The starting design is a nanobody that sits with all three of its binding loops against an MmcQ/YjbR family DNA-binding protein from Actinomycetota. The structures and binding outcomes described here are all computed predictions rather than measurements.

Target sequence: MVQHDDDVPDELVEPLREICMGLPGVYEEQAWIGTRWRVRGRTFAHVLCIEPDHDIVYTRVAGGGRTEPLPLLTFRAPPDDLAALVSAGPPYFKGSWGRDVVVLVLPDDDVDWTEIAELVTESYCVLAPKKLVAQVRRPS

Starting nanobody: EVQLVESGGGLVQPGRSLTLSCAASGFTSPPYNAGWYRQAPGKQRELVAAIFDLLTKYADSVKGRFTISRDNAKNSIYLQMNSLRPEDTALYYCAALSGDDYFDYWGQGTQVTVSS

Predicted starting complex, target first:
């Protein structure tokens, strides 16, 4: 029996899948942890669920001290967007493993899917070839 | 060139402990996002434990028995396996994500066999 790493709630994964799979040339993969969406071998969105750790600032602040696993969405942002998101603070954090990586702690409810679609689409546009980017209908 | 090399596997009796090591080379920074998977013969590969940034995740079947850790100075990831059971028998793989290119890297695996 295979144990898959897909413990992210369907009510979070399904809207993300719809957003991501609507972009040109995107495919979905199970990552080493969580689900990711890629274009030409580059990951522009990744959703995963992690155990909270009270010693880690972003899980403590954005998780409200909860002991339940927290869903995270990671994506890339251009320099101006990165600065704005990090300055806005929780639930947005700078990912420590890349220069343009943002970590968003997703809530269980009241997710602003319009904002998520904008963020994910911009992440895609950072990474995708120009010909594919030209096909994207940008949110205004 | 990025490489992950696992070691520390072997044959052990039920209830004993093993420590697996994964030496990472060729990464430009320590592997902040890494994990261990296992695959028993005829079965699909499954997640055992992962580090994401400074946080950890464990499969339910190993919680309380296994501990993942990272030594950034040695560019190494470890899996401490306590209270081993026959169902832990598998080929154990290290995996890591490079933050700069978002590519998954995998080792070749180290065999753990738990039998009396």
């Amino acid at each position: 029996m295979v144990q898959h790493d897909d413990d992210v709630p369907d009510e979070l994964v399904e809207p993300l899948r719809e957003i991501c799979m609507g972009l040109p040339g995107v495919y979905e993969e199970q990552a080493w942890i969580g689900t990711r969406w890629r274009v030409r071998g580059r990951t522009f969105a990744h959703v995963l669920c992690i155990e909270p750790d009270h010693d880690i600032v972003y899980t403590r602040v954005a998780g409200g001290g909860r002991t339940e696993p927290l869903p995270l969405l990671t994506f890339r942002a251009p320099p101006d967007d990165l600065a704005a998101l990090v300055s806005a603070g929780p639930p947005y954090f700078k990912g420590s493993w890349g220069r343009d990586v943002v970590v968003l702690v997703l809530p269980d409810d009241d997710v602003d899917w319009t904002e998520i679609a904008e963020l994910v689409t911009e992440s895609y546009c950072v990474l995708a070839p120009k010909k594919l980017v030209a096909q994207v209908r940008r949110p205004s | 060139e990025v490489q992950l090399v696992e070691s520390g596997g072997g044959l052990v009796q039920p209830g004993r402990s093993l420590t697996l090591s994964c030496a990472a080379s060729g990464f430009t920074s320590p592997p902040y996002n890494a994990g261990w998977y296992r695959q028993a013969p005829g079965k699909q590969r499954e997640l055992v434990a992962a580090i994401f940034d400074l946080l950890t995740k464990y499969a339910d079947s190993v919680k309380g028995r296994f501990t993942i850790s990272r030594d950034n100075a040695k560019n190494s990831i470890y899996l401490q396996m306590n209270s081993l059971r026959p169902e832990d028998t598998a080929l154990y793989y290290c995996a890591a994500l490079s933050g700069d290119d978002y590519f998954d890297y995998w080792g070749q695996g180290t065999q753990v066999t738990v039998s009396s």

Residues are numbered sequentially along each chain, not by an antibody scheme. Two target tryptophans organize the interface: Trp32 lies against binder Asn33, Tyr37, Ala50 and Leu97, and Trp97 against binder Tyr32, Asn33, Phe52 and Asp53. The binder's second loop, CDR2, covers a hydrophobic patch that includes target Leu48, Ile50 and Ile56. In CDR3, Tyr102 rests on target Thr43, Arg76 and Val101, while Asp104 forms a salt bridge with target Arg36. Each mutant alters the binder and is compared with the best design so far, the current lead.

The first mutant changes Phe52 to Val and Asp53 to Tyr, and predicted affinity decreases sharply. In the starting CDR2, the Phe52 ring spans target Leu48, Ile50, Leu72, Thr74 and Trp97, and Asp53 hydrogen-bonds to target Ser96. The mutant cannot be placed reliably on the target. Valine may be too short to replace the ring, or tyrosine too bulky next door.

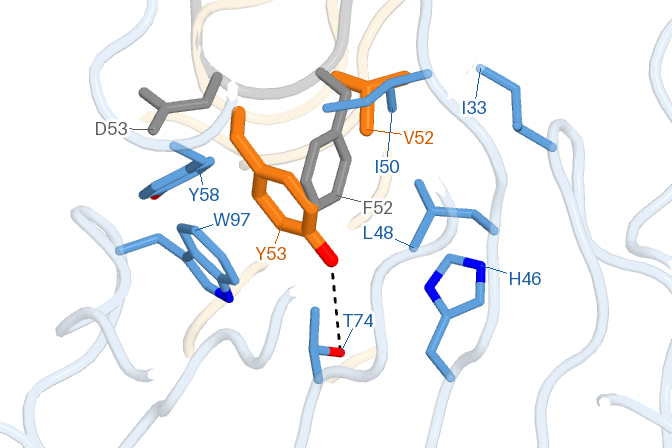
Phe52 to Val and Asp53 to Tyr near target Leu48, Ile50 and Trp97, with old side chains gray, new ones orange and target residues blue. Here and below, any dashes link polar atoms that lie close in one sampled model; only those that persist from model to model count as bonds in the text.

With Leu55 to Asn in CDR2 and Leu97 to Asn in CDR3, the design is inferior by the score. Leu55 normally covers target Ile50, Ile56, Tyr58 and Thr59, and Leu97 touches target Trp32. No dependable binding arrangement emerges for the mutant, perhaps because the short amides must shed water without finding partners in return.

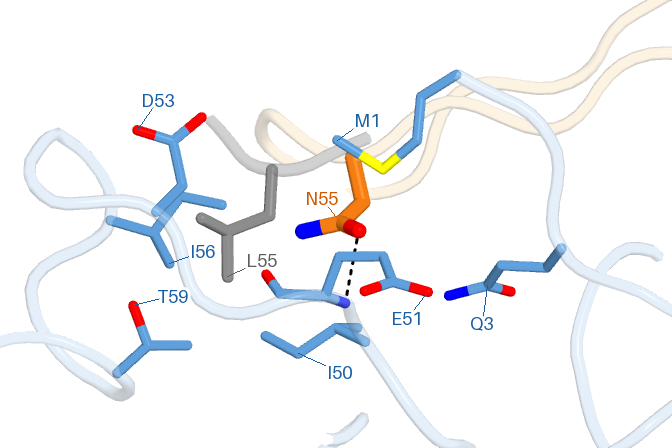
Leu55 to Asn beside target Ile50, Ile56 and Thr59.

Combining Tyr32 to Ile with Phe103 to Gln improves the modelled interface. In CDR1, Ile32 keeps the contact with target Trp97 and adds Ser96. In CDR3, Gln103 lies against target Arg42, whereas phenylalanine only grazes Arg38 and Gly41; a flexible polar chain plausibly suits this charged edge. The binder also shifts, and its Tyr102 gains a backbone-to-backbone hydrogen bond with target Thr43. Neither mutation can be credited alone, and both enter the current lead.

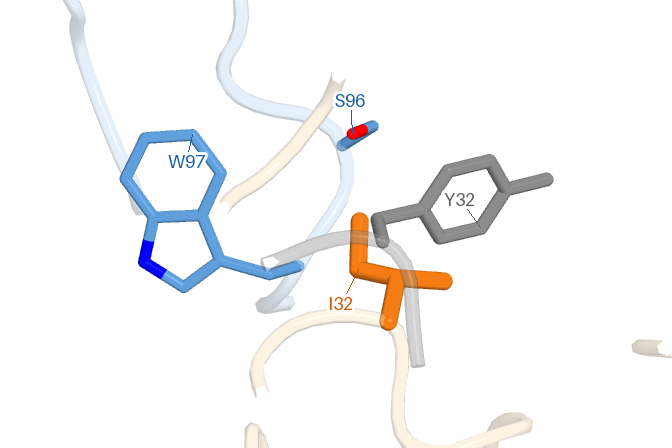
Tyr32 to Ile beside target Ser96 and Trp97.

Leu55 to Phe together with Gln103 to His decreases predicted affinity. Leu55 in the current lead rests on target Ile50, and phenylalanine extends this to Ile56 and Tyr58. His103 stays against target Arg42 and adds hydrogen bonds to it and to the Gly41 backbone. These apparent gains do not explain the result, a reminder that added contacts need not make a better design.

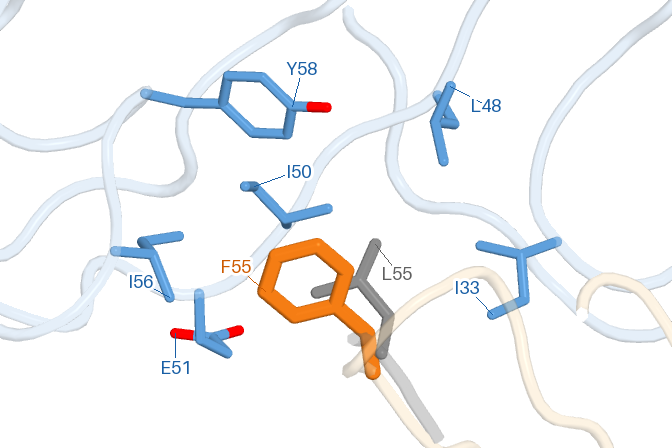
Leu55 to Phe near target Ile50, Ile56 and Tyr58.

The mutant carrying Ala34 to Leu in CDR1 and Ile51 to Leu in CDR2 is inferior by the score. Both original residues only brush target Trp32, and neither leucine holds a target contact. These positions usually face the nanobody's core, so the mutations may disturb the loops from within, consistent with binder Phe52 losing touch with target His46.

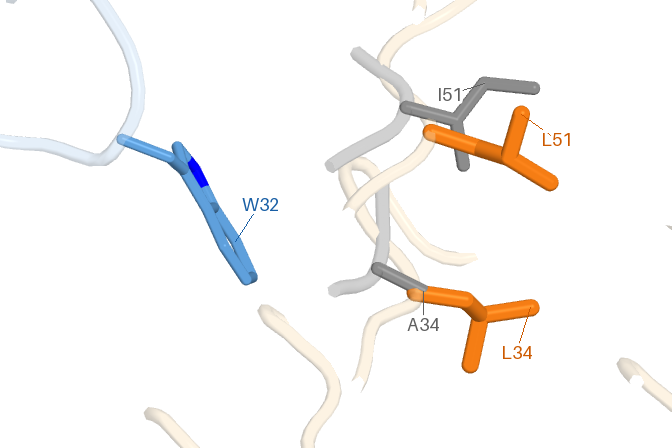
Ala34 to Leu and Ile51 to Leu, shown with target Trp32.

When Leu55 to His is paired with Leu97 to Glu, predicted affinity increases. His55 preserves the packing on target Ile50 and adds a hydrogen bond to the Glu51 backbone. Where Leu97 now merely skims the target tryptophans, Glu97 lies against target Trp32, forms a salt bridge with Arg36 and hydrogen-bonds to Thr43. These polar partnerships seem to outweigh the loss of binder Asp53's bonds to target Tyr58 and Ser96. Both mutations are carried forward.

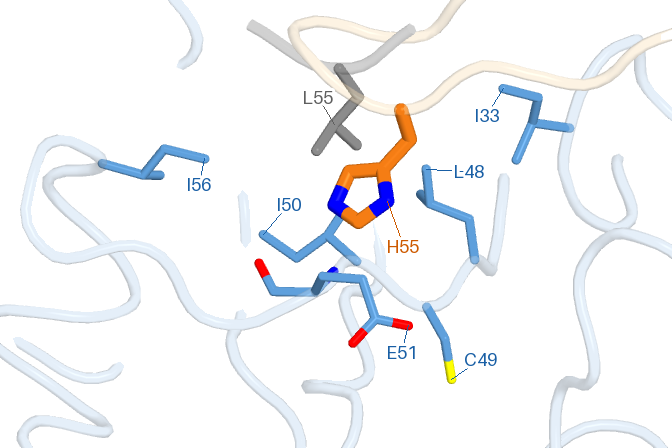
Leu55 to His beside target Ile50, Glu51 and Ile56.

Gly99 to Gln and Asp104 to Asn, both in CDR3, make the modelled interface deteriorate severely. Gly99 has little contact with the target, but Asp104 pairs with target Arg36 and Arg38. The mutant's placement is uncertain. Removing the charge is a likely cause, although the loop may also need glycine's flexibility.

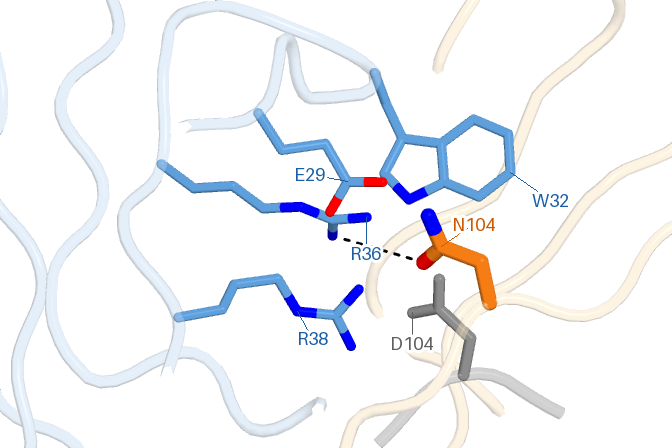
Asp104 to Asn among target Glu29, Trp32, Arg36 and Arg38.

Changing Ile32 to Ser and Asp100 to Glu leaves predicted affinity essentially unchanged. Serine touches target Trp97 as isoleucine does, suggesting that bulk is dispensable here. Glu100 loses the backbone hydrogen bond that Asp100 makes to target Arg99, while binder Tyr102 gains packing against target Thr43. The current lead stays.

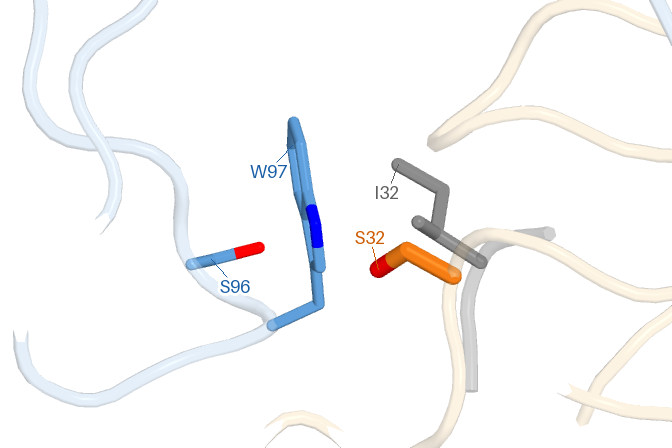
Ile32 to Ser next to target Ser96 and Trp97.

His55 to Ile with Asp101 to Gln gives a design that is inferior by the score. Isoleucine meets target Ile50 and Ile56, but its side chain cannot reproduce histidine's hydrogen bond to target Glu51. Position 101 loses only a glancing contact with target Arg42, yet its neighbour Tyr102 gives up the backbone bond to target Thr43. Hydrophobic packing apparently fails to compensate.

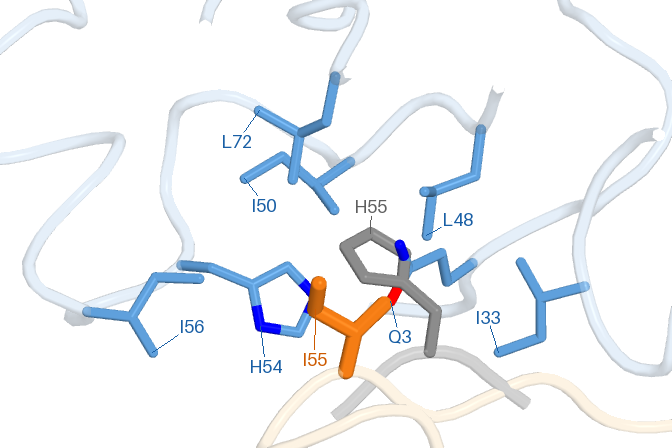
His55 to Ile near target Leu48, Ile50 and Ile56.

After His55 to Ala and Gly99 to Leu, predicted affinity decreases greatly. Alanine still touches target Ile50 but not Glu51, and Leu99 settles against target Trp97, which glycine scarcely reaches. Binder Tyr102 loses its hydrogen bonds to target Thr43 and Asp100, suggesting that CDR3 is displaced just as CDR2 loosens its hold.

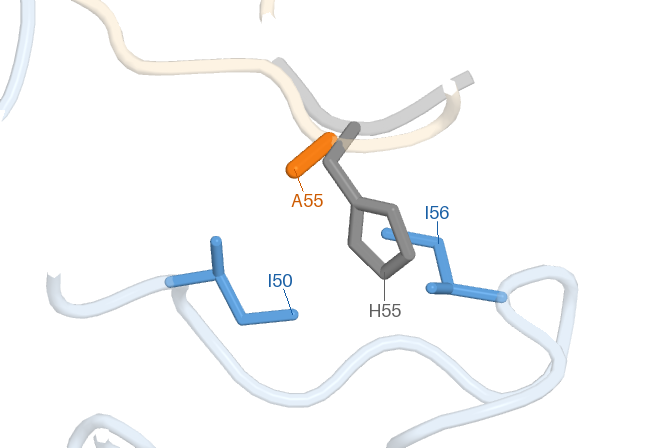
His55 to Ala near target Ile50 and Ile56, with the old binder laid onto the new pose.

The next mutant, Leu54 to Gln with Asp100 to Pro, is far inferior by the score. Leu54 packs against target Ile56, which glutamine hardly contacts, and neighbouring His55 loses target Glu51. The backbone hydrogen bond at binder position 100 switches from target Arg99 to Arg76. Proline restricts the backbone and may reshape CDR3, but either loop could be responsible.

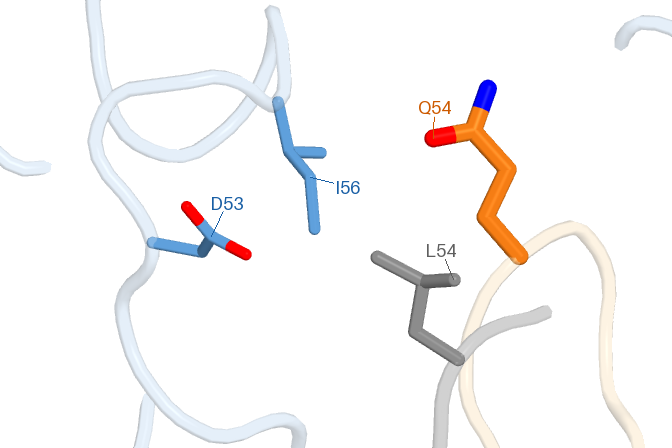
Leu54 to Gln beside target Asp53 and Ile56.

Ile32 to Ser returns alongside Ala34 to Met, and the modelled interface improves. Ser32 keeps the packing on target Trp97 and adds a hydrogen bond to it, while binder Asp53 regains its bond to target Tyr58. Methionine, like alanine, only grazes target Trp32, so any contribution is probably through the internal packing of CDR1. Serine's earlier neutral result comes with a different partner and cannot separate the two effects. Both join the current lead.

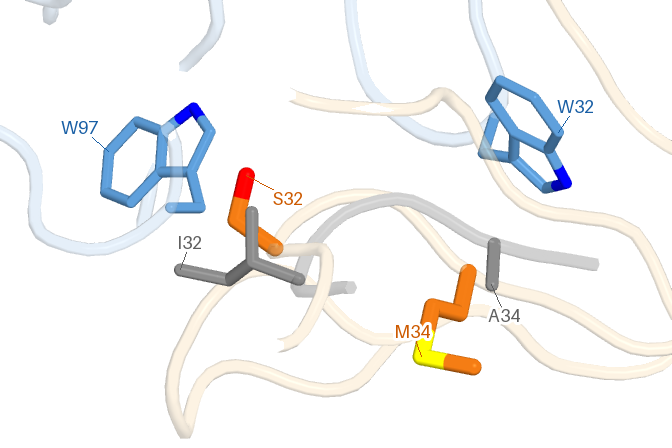
Ile32 to Ser and Ala34 to Met with target Trp32 and Trp97.

Together, Pro31 to Met, Ala96 to Leu and Glu97 to Asp decrease predicted affinity steeply. Positions 31 and 96 have little target contact before or after. Glu97, however, now forms salt bridges with target Arg36 and Arg76 and hydrogen-bonds to Thr43, whereas aspartate retains only the packing on target Trp32. The same charge on a shorter chain may fall out of reach, though the other mutations could also distort the loops.

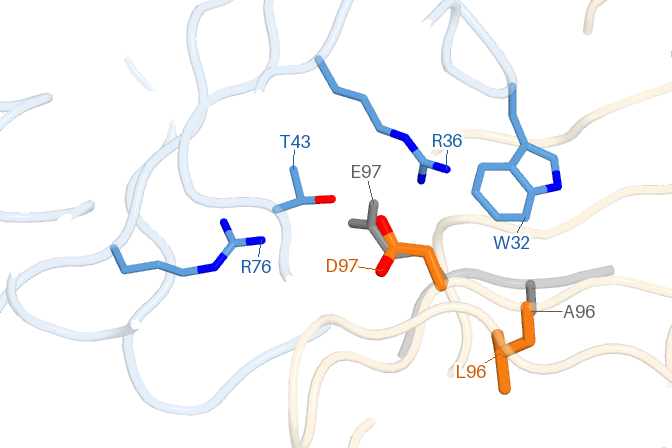
Glu97 to Asp and Ala96 to Leu near target Trp32, Arg36, Thr43 and Arg76.

With Ala50 to Val, Tyr102 to Val and Asp104 to Ser, the modelled interface deteriorates drastically. Ala50 fits against target Trp32 and Ile33, Tyr102 lies among target Arg42, Thr43, Arg76, Asp100, Val101 and Leu127, and Asp104 engages target Arg36 and Arg38. No trustworthy complex is predicted, plausibly because CDR3 loses an aromatic anchor and a charge at once.

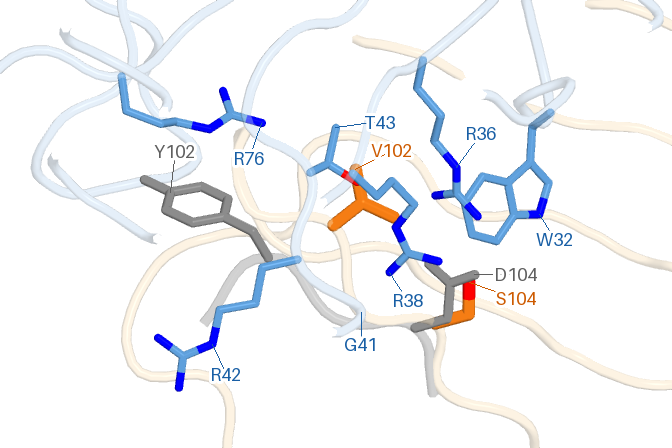
Tyr102 to Val and Asp104 to Ser near target Arg36, Arg38, Thr43 and Arg76, with the mutant laid onto the earlier design's pose.

A mutant combining Asn33 to Tyr, Leu54 to Glu and Gln103 to Met is superior by the score. The new side chains keep their predecessors' contacts with target Trp32, Ile56 and Arg42, respectively. The clearest gain is nearby in CDR1, where Pro30 settles on target Trp97 and forms a backbone-to-backbone hydrogen bond with target Gly98. This reseating may explain the result, though no mutation is isolated. All three are kept.

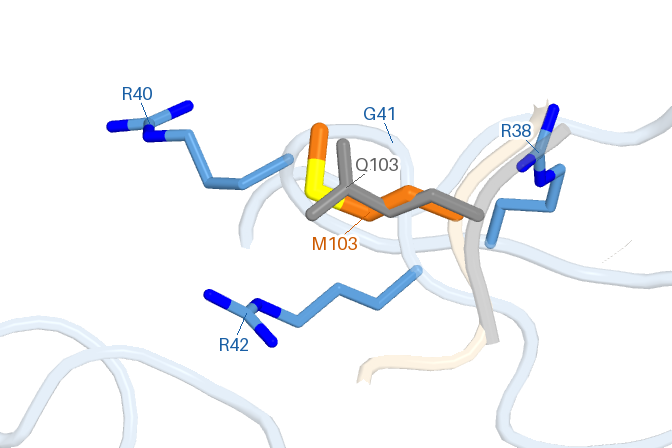
Gln103 to Met beside target Arg38, Arg40, Gly41 and Arg42.

Introducing Pro30 to Leu, Tyr33 to Asn and Asp53 to Asn decreases predicted affinity. Leu30 loses proline's contacts with target Trp97 and Gly98, and Asn53 lacks aspartate's hydrogen bonds to target Tyr58 and Ser96. Asn33 still meets target Trp32. Proline's rigidity and aspartate's charged hydrogen-bond acceptors may both matter.

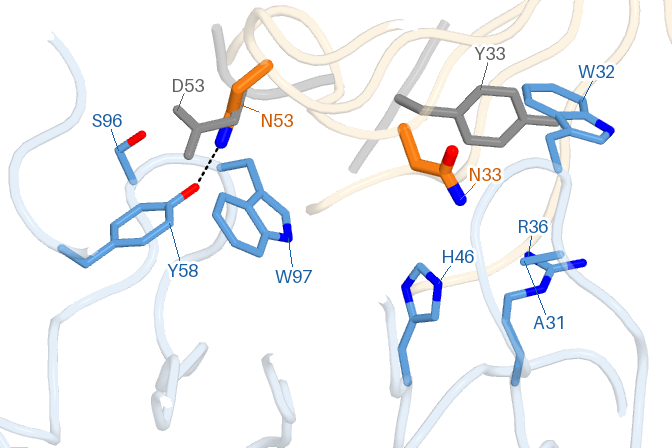
Asp53 to Asn and Tyr33 to Asn near target Trp32, Tyr58, Ser96 and Trp97.

Under Ser32 to Tyr and Gly99 to Ser, the modelled interface deteriorates. Tyrosine abandons serine's partner, target Trp97, for target Trp32, His46 and Thr74, hydrogen-bonding to the latter two. Position 99 remains peripheral. Binder Ser29 and Pro30 lose their hold on target Gly98, so the large ring may gain its contacts at the expense of the rest of CDR1.

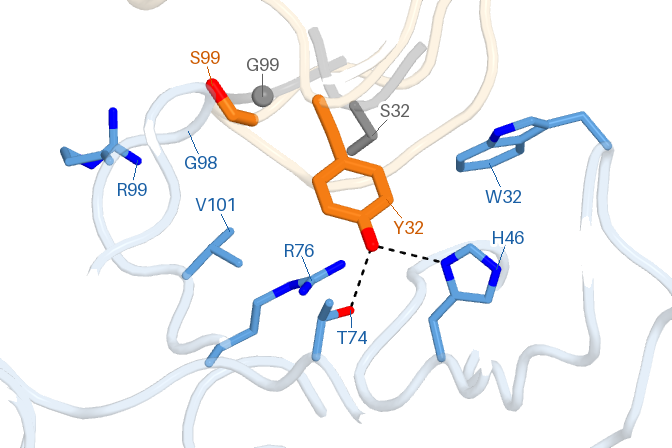
Ser32 to Tyr and Gly99 to Ser near target Trp32, His46, Thr74 and Gly98.

The best design overall carries Tyr32 to Ser, Asn33 to Tyr, Ala34 to Met, Leu54 to Glu, Leu55 to His, Leu97 to Glu and Phe103 to Met. It is far superior to the start by the score, and its interface is predicted with confidence.

Final nanobody: EVQLVESGGGLVQPGRSLTLSCAASGFTSPPSYMGWYRQAPGKQRELVAAIFDEHTKYADSVKGRFTISRDNAKNSIYLQMNSLRPEDTALYYCAAESGDDYMDYWGQGTQVTVSS

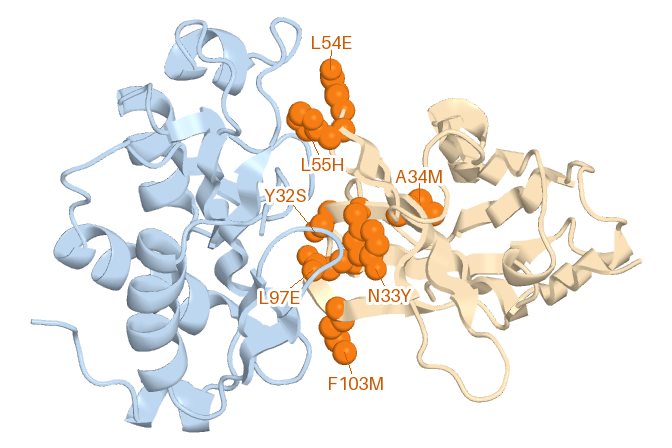
The whole final complex, with the target pale blue, the binder pale orange and side chains that differ from the start as orange spheres.

The predictions favor an acidic CDR3 facing this target's arginines: a long glutamate at 97 reaching target Arg36 and Thr43, and aspartate at 104 pairing with Arg36 and Arg38. Between them, binder Tyr102 supplies broad aromatic packing and a backbone bond to target Thr43, while a flexible methionine or glutamine at 103 lies along target Arg42. In CDR2, they favor an aromatic Phe52, a hydrogen-bonding Asp53 and His55, which offers both packing and polarity beside target Ile50. In CDR1, Pro30 and a small Ser32 suit target Trp97, with Tyr33 against target Trp32 and Met34 possibly supporting the loop.

Because the mutations come in groups, these preferences are inferences. The predictions generally disfavor shortening Glu97, neutralizing Asp53 or Asp104, removing the rings at 52 and 102, and replacing Gly99 or the CDR1 prolines. They also caution against extra hydrophobic contact that costs the binder its backbone hydrogen bonds to target Thr43 and Gly98.